Student: The target is a bacterial ChrR-like cupin domain-containing protein, with this sequence: MNAISVNVNDMKWSGASGYPTGTEEKVLSMGGGIAPRTTLLRLPPGWKMDSHSHRFTELHYVLEGQVESQGQKYPVGTFRVIPKGVDHGPFGSEAGAIVLVVWCSLAEEAD

The starting binder is this nanobody, numbered sequentially along the chain: QVQLQESGGGLVQAGGSLRLSCAASGSTLSNPDTGWYRQAPGKEREQVAGIYNRTFLLYADSVKGRFTISRDNDTVYLQMNSLKPEDTAVYYCAAVDPDPDDYGGFGGYWGQGTQVTVSS

Tutor: Every structure and every change in binding here is a model's prediction, and none is a measurement.

Student: What does F56L do, in the binder's CDR2?

Tutor: Predicted affinity falls sharply. The binder's Phe56 rests against the target's Val6, Asp10 and Met11, and with leucine the model finds no convincing complex. Leucine is also hydrophobic, but it may cover this patch less well than a flat ring. The starting design remains the incumbent, our best so far.

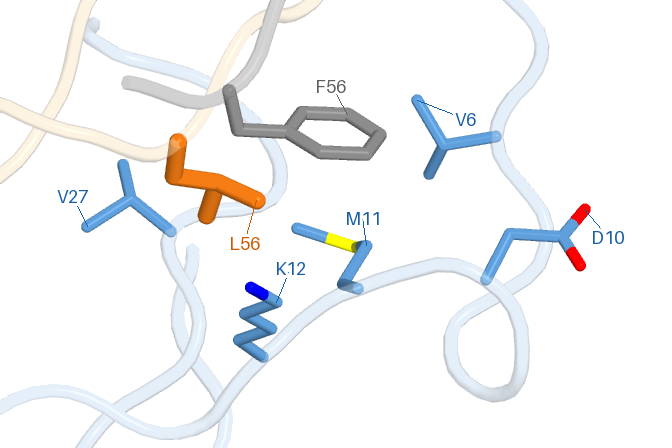
F56L near the target's Val6, Asp10 and Met11, with the old side chain gray, the new one orange and target residues blue. Here and below, any dashes link polar atoms that lie close in one sampled model; the description keeps to bonds found in a majority of the models.

Student: And L58V, two residues along?

Tutor: That is a predicted gain, and it becomes the incumbent. Valine touches the target's Ile4 and Val6, just as leucine does. Elsewhere, the binder's Asn53 gains a hydrogen bond to the target's Glu25, and the backbone of binder Ser62 gains one to target Asn2. Perhaps the shorter side chain lets the loop settle while keeping its hydrophobic contact.

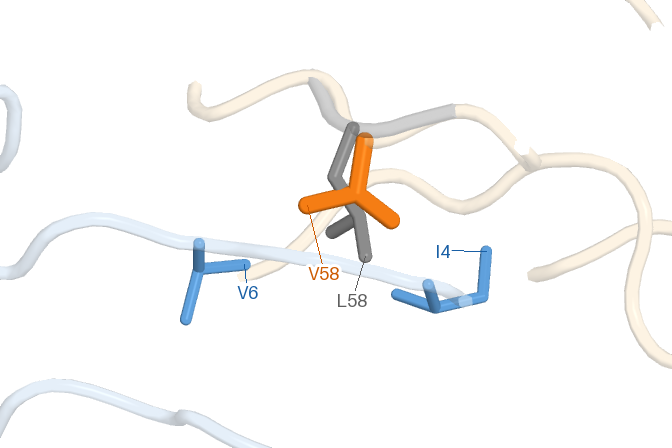
L58V beside the target's Ile4 and Val6.

Student: How about N53S+P100S, in CDR2 and CDR3?

Tutor: It scores level with the incumbent, so neither edit is kept. The binder's Asn53 touches target Ser14 and hydrogen bonds to Glu25, whereas the shorter serine bonds to Ser14 instead. Position 100 has no lasting contact either way. Binder Tyr37 gains contacts along the target's Gly31 to Gly33 while binder Phe106 loses some, so the changes may cancel.

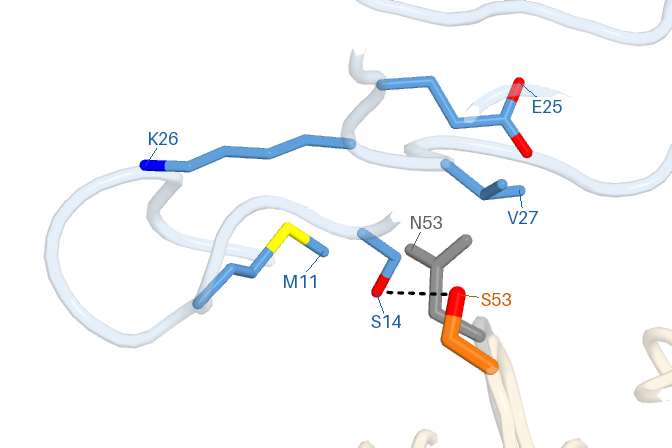
N53S with the target's Ser14, Glu25 and Val27.

Student: What about A94K, at the base of CDR3?

Tutor: Predicted affinity holds steady, and the incumbent stays. Alanine only grazes the target's Met30. Lysine lies against it, hydrogen bonds to the Gly31 backbone and forms a salt bridge with the target's Glu109. However, the salt bridge from binder Asp102 to target Arg55 disappears. New contacts need not add up to a net gain.

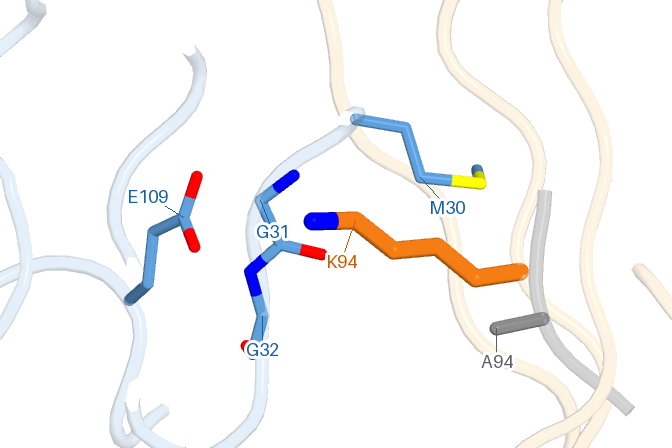
A94K with the target's Met30, Gly31 and Glu109.

Student: Does Y103F, which removes a hydroxyl from CDR3, change anything?

Tutor: There is no real predicted change, and it is not kept. In the incumbent, binder Tyr103 has no consistent partner, while phenylalanine leans on the target's Arg55. The bond from binder Asn53 to target Glu25 is lost. The hydroxyl seems dispensable in this design.

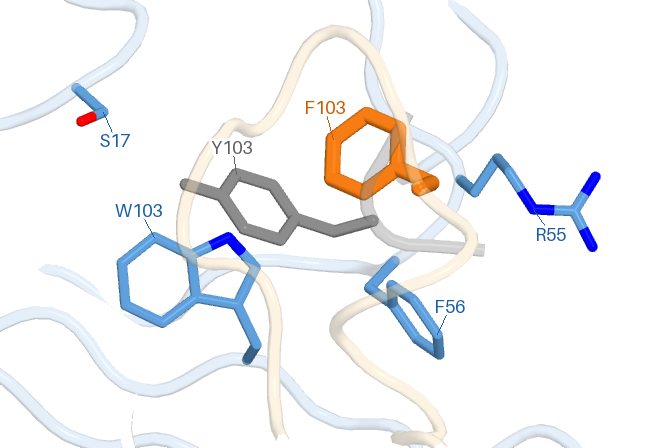
Y103F near the target's Arg55, Phe56 and Trp103.

Student: What comes of D33F+G35I+Y52Q+P100L, across all three loops?

Tutor: A large predicted loss, with no reliable binding pose. In the incumbent, binder Asp33 touches target Val27 and forms a salt bridge with Arg37, and binder Tyr52 lies on Val27 and Met30. Binder Gly35 just brushes Met30, and Pro100 has no regular partner. This step removes a charge pair, strips a ring from a hydrophobic patch and adds bulk near Met30. Any of these could be responsible.

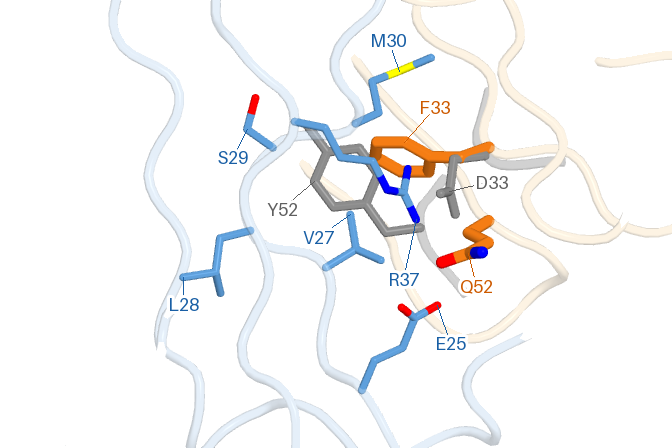
Y52Q and D33F, laid onto the earlier design's pose, near the target's Val27, Met30 and Arg37.

Student: And G35D+Y52F, in CDR1 and CDR2?

Tutor: It scores far below the incumbent, and the model cannot place it with confidence. Phenylalanine keeps the ring that meets the target's Val27 and Met30 and drops only the hydroxyl. Aspartate puts a charge beside hydrophobic Met30, where glycine has no side chain at all. That makes G35D the likelier cause, though the pair does not separate them.

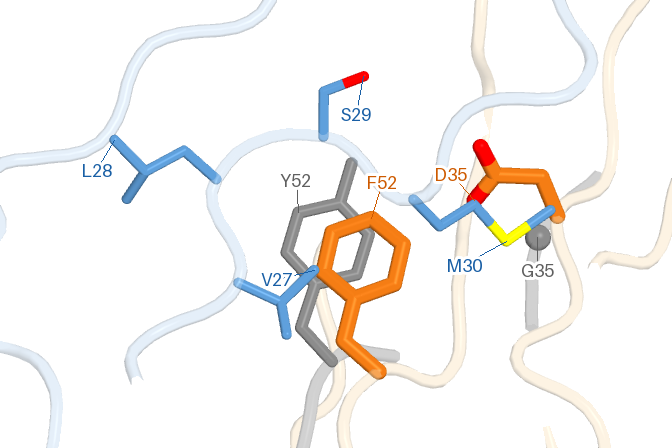
Y52F and G35D by the target's Val27, Leu28, Ser29 and Met30.

Student: What happens with P100Y+F106D, both in CDR3?

Tutor: Predicted affinity is about unchanged, so the incumbent stands. The binder's Phe106 sits against the target's Arg37, Phe56 and Trp103, while aspartate only skims that Phe56. Tyrosine at 100 finds no stable partner. Meanwhile binder Asp99 bonds to target Ser17, and binder Tyr103 moves onto target Trp103, which may make up for the missing ring.

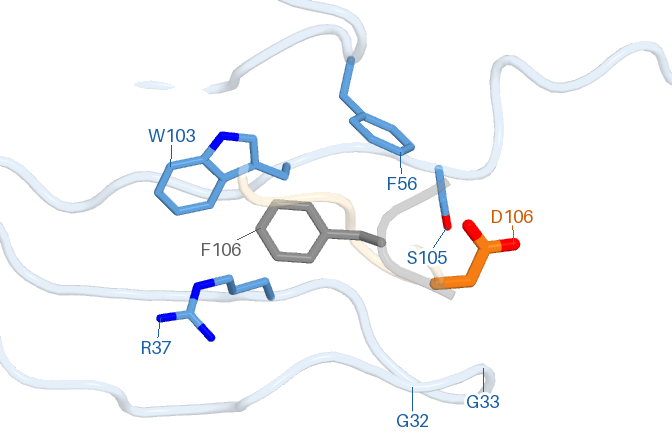
F106D with the target's Arg37, Phe56 and Trp103.

Student: How does V58I+G104F fare, in CDR2 and CDR3?

Tutor: Predicted affinity falls, and both are dropped. Isoleucine keeps valine's contacts with the target's Ile4 and Val6. Binder Gly104 hardly reaches target Phe56, whereas the new ring meets the target's Ser53, His54 and Trp103. Yet both hydrogen bonds that came with L58V vanish. Extra bulk at either site may shift the binder enough to outweigh the added packing.

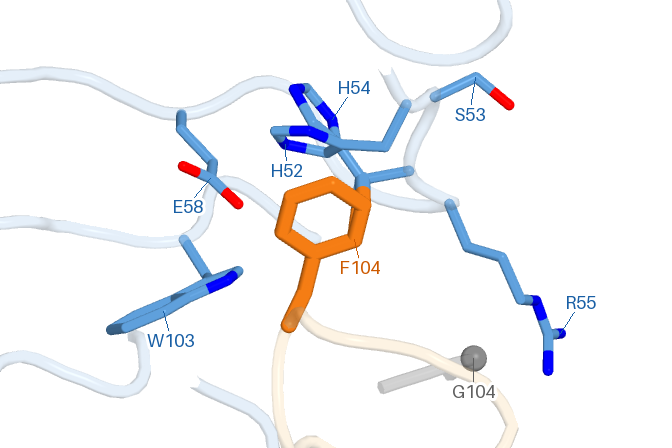
G104F, with the old binder laid onto the new pose, near the target's Ser53, His54 and Trp103.

Student: What about D33W+G35A, within CDR1?

Tutor: The predicted loss is large, and no trustworthy pose emerges. Tryptophan cannot replace the salt bridge from binder Asp33 to target Arg37, and alanine adds a methyl near target Met30. Each variant that changes Gly35 has fallen sharply, but always alongside other edits, so its importance remains an inference.

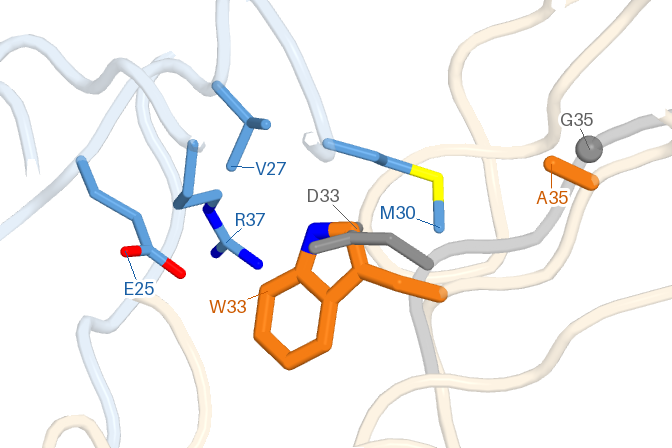
D33W and G35A near the target's Val27, Met30 and Arg37.

Student: And V58L+F106E, in CDR2 and CDR3?

Tutor: This scores far below the incumbent, with no dependable pose. Leucine undoes the earlier gain beside the target's Ile4 and Val6, and glutamate replaces the ring that meets the target's Arg37, Phe56 and Trp103. Still, the starting design docks with leucine, and aspartate at 106 is tolerated alongside P100Y. The contacts do not explain so steep a drop.

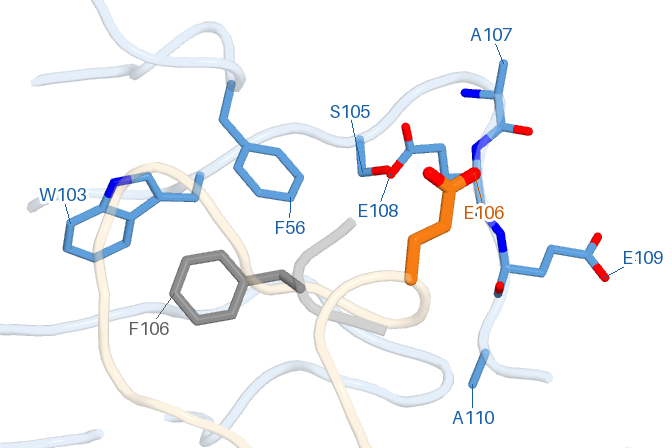
F106E, laid onto the earlier design's pose, near the target's Phe56, Trp103 and Glu109.

Student: What does F56P do to CDR2?

Tutor: Predicted affinity falls steeply, and the binder's placement becomes uncertain. Proline gives up the aromatic surface that covers the target's Val6, Asp10 and Met11. It also constrains the backbone and lacks an amide hydrogen, so it could distort the loop.

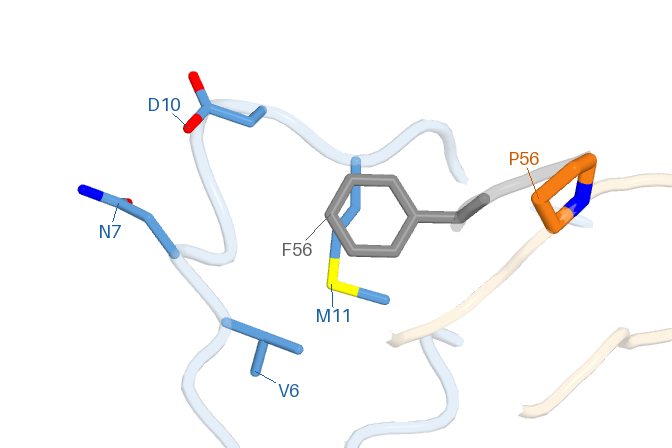
F56P beside the target's Val6, Asp10 and Met11.

Student: And F56I at the same position?

Tutor: That is a large predicted loss too. There is a pose this time, but isoleucine touches only the target's Met11, giving up Val6 and Asp10. The two hydrogen bonds that came with L58V also go. Being hydrophobic appears not to be enough here.

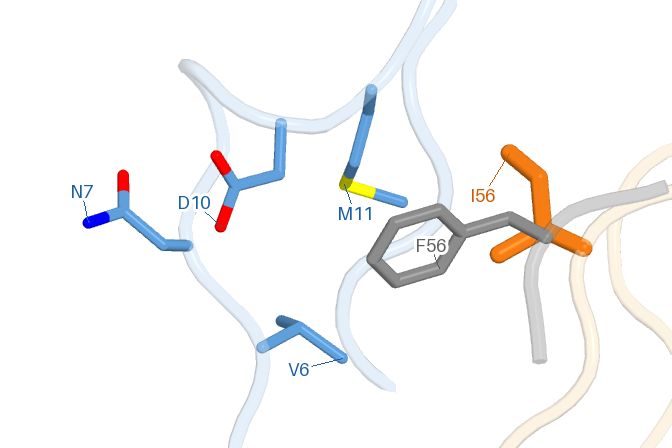
F56I with the target's Val6, Asp10 and Met11.

Student: How about T34Y+Y52M+V96K+G107V, spread over the three loops?

Tutor: It scores on a par with the incumbent and is not carried forward. Methionine at 52 keeps tyrosine's contacts with the target's Val27 and Met30 and adds Leu28 and Ser29. Lysine at 96 touches Met30, as valine does, and also bonds to its backbone. Position 34 still only grazes Met30, and Val107 just reaches target Arg55. Binder Asn53 loses its partners, possibly offsetting these additions. In this combination, at least, position 52 manages without a ring.

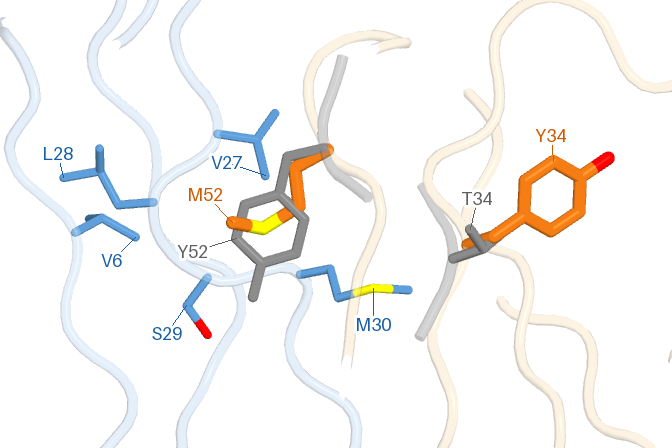
Y52M and T34Y along the target's Val27, Leu28, Ser29 and Met30.

Student: What does T34V+F56N give, in CDR1 and CDR2?

Tutor: Predicted affinity rises, making this the new incumbent. Valine at 34, like threonine, makes only glancing contact with target Met30. Asparagine at 56 gives up the target's Val6 and Asp10, but keeps Met11 and hydrogen bonds to the Lys12 backbone. Leucine, isoleucine and proline side chains cannot form that bond, which may explain the contrast. T34V could contribute too, since neither edit is seen alone.

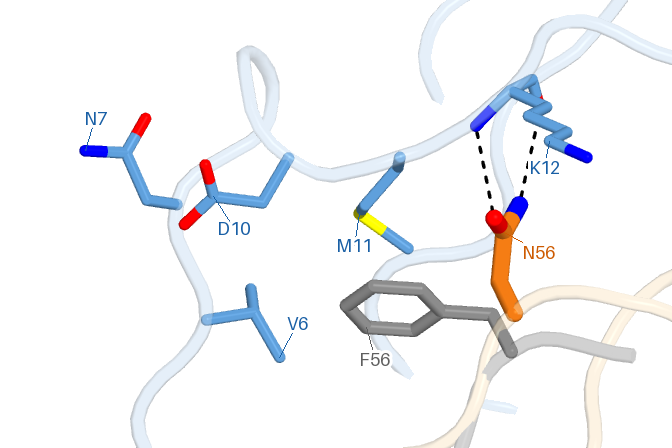
F56N with the target's Val6, Met11 and Lys12.

Student: And N53Y+N56Y, both in CDR2?

Tutor: That is a predicted loss, so both asparagines stay. Tyr53 keeps the target's Ser14 and the bond to Glu25, and adds Val27. Tyr56 covers the target's Val6, Asp10 and Met11 and bonds to the Asn7 backbone, but the Lys12 bond is gone. Binder Asp33 also slips off Val27. Two large rings may displace neighbors that fit better without them.

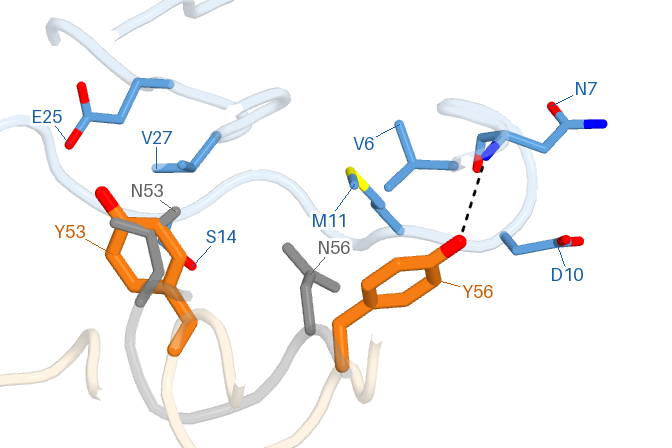
N53Y and N56Y near the target's Asn7, Met11, Glu25 and Val27.

Student: What about G105D, in CDR3?

Tutor: Predicted affinity stays much the same, and the incumbent is retained. Glycine lightly touches the target's Phe56, and aspartate finds no consistent partner. The salt bridge from binder Asp102 to target Arg55 is lost, without an evident cost.

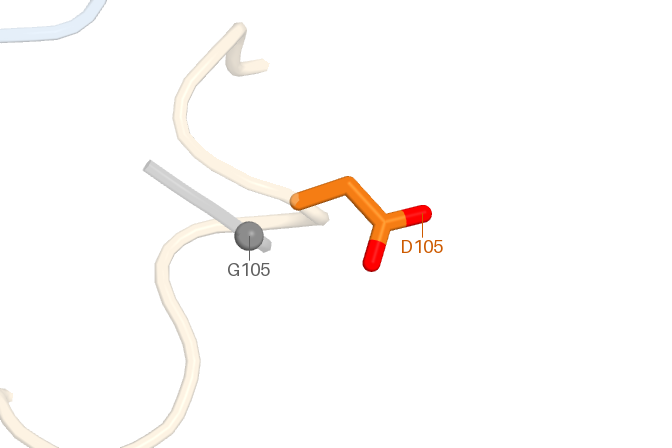
G105D, with no target residue close enough to be drawn.

Student: And N53S+D101E+G105D+G108T, in CDR2 and CDR3?

Tutor: It scores above the incumbent and takes its place. Binder Asp105 now lies against target Arg55 and forms a salt bridge with it, as Asp102 loses its own. Thr108 rests on target Gly32, which glycine only grazes. Glu101 brushes target Gly18, where aspartate brushes Ser53 and Arg55. The binder's Ser53 gives up the Glu25 bond and keeps only faint contacts. Binder Tyr103 also gains target Tyr19, and the backbone of binder Phe106 bonds to Arg55. G105D alone is neutral, so its neighbors may help position it, but no single edit can take the credit.

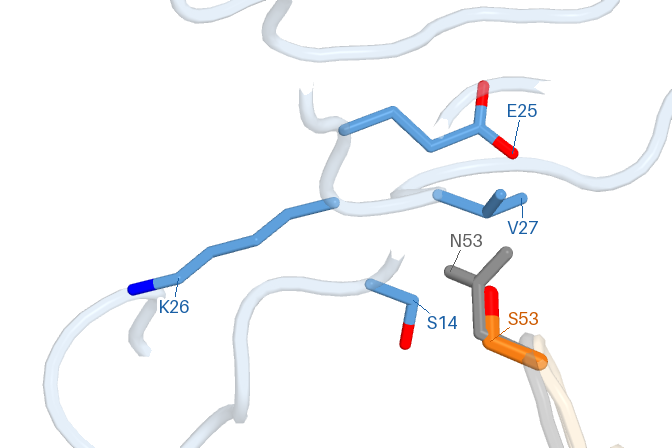
N53S near the target's Ser14, Glu25 and Val27.

Student: Which design comes out best overall?

Tutor: That last one, carrying T34V+N53S+F56N+L58V+D101E+G105D+G108T. Its predicted affinity is far above the start's, and its interface is modelled with confidence. Its sequence is: QVQLQESGGGLVQAGGSLRLSCAASGSTLSNPDVGWYRQAPGKEREQVAGIYSRTNLVYADSVKGRFTISRDNDTVYLQMNSLKPEDTAVYYCAAVDPDPEDYGDFGTYWGQGTQVTVSS

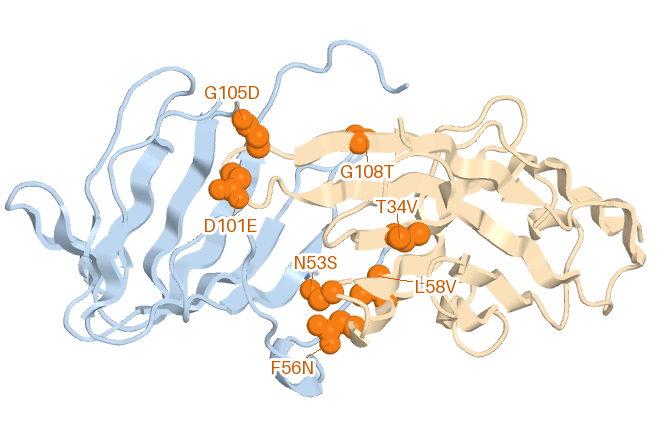
The whole final complex, with the target pale blue, the binder pale orange and side chains that differ from the start as orange spheres.

Student: So what does this target want from a binder?

Tutor: Along the target's N-terminal stretch, the predictions favor a compact hydrophobic side chain at binder position 58, with valine meeting Ile4 and Val6. At 56 they favor asparagine, which touches Met11 and bonds to the Lys12 backbone, though its gain comes paired with Val34. Phenylalanine is workable there. The binder's framework adds hydrogen bonds from Asp61 and Ser62 to the target's Ala3 and Asn2.

Around the target's Val27 and Met30, they favor hydrophobic cover from binder Tyr37, Tyr52 and Val96, while binder Thr108 and Trp110 meet target Gly32. The target's Arg37 and Arg55 pair with acids, at binder positions 33 and 105, the latter only in the remodelled CDR3. Binder Tyr103 and Phe106 lay rings against the target's Trp103, though some substitutions there are tolerated.

The predictions argue against leucine, isoleucine or proline at binder position 56. Less certainly, because the edits come in combinations, they disfavor replacing Asp33 or Gly35, putting tyrosines at both 53 and 56, and adding bulk at 58 together with a ring at 104 or glutamate at 106. Throughout, they favor side chains that fit with their neighbors over those that merely touch more of the target.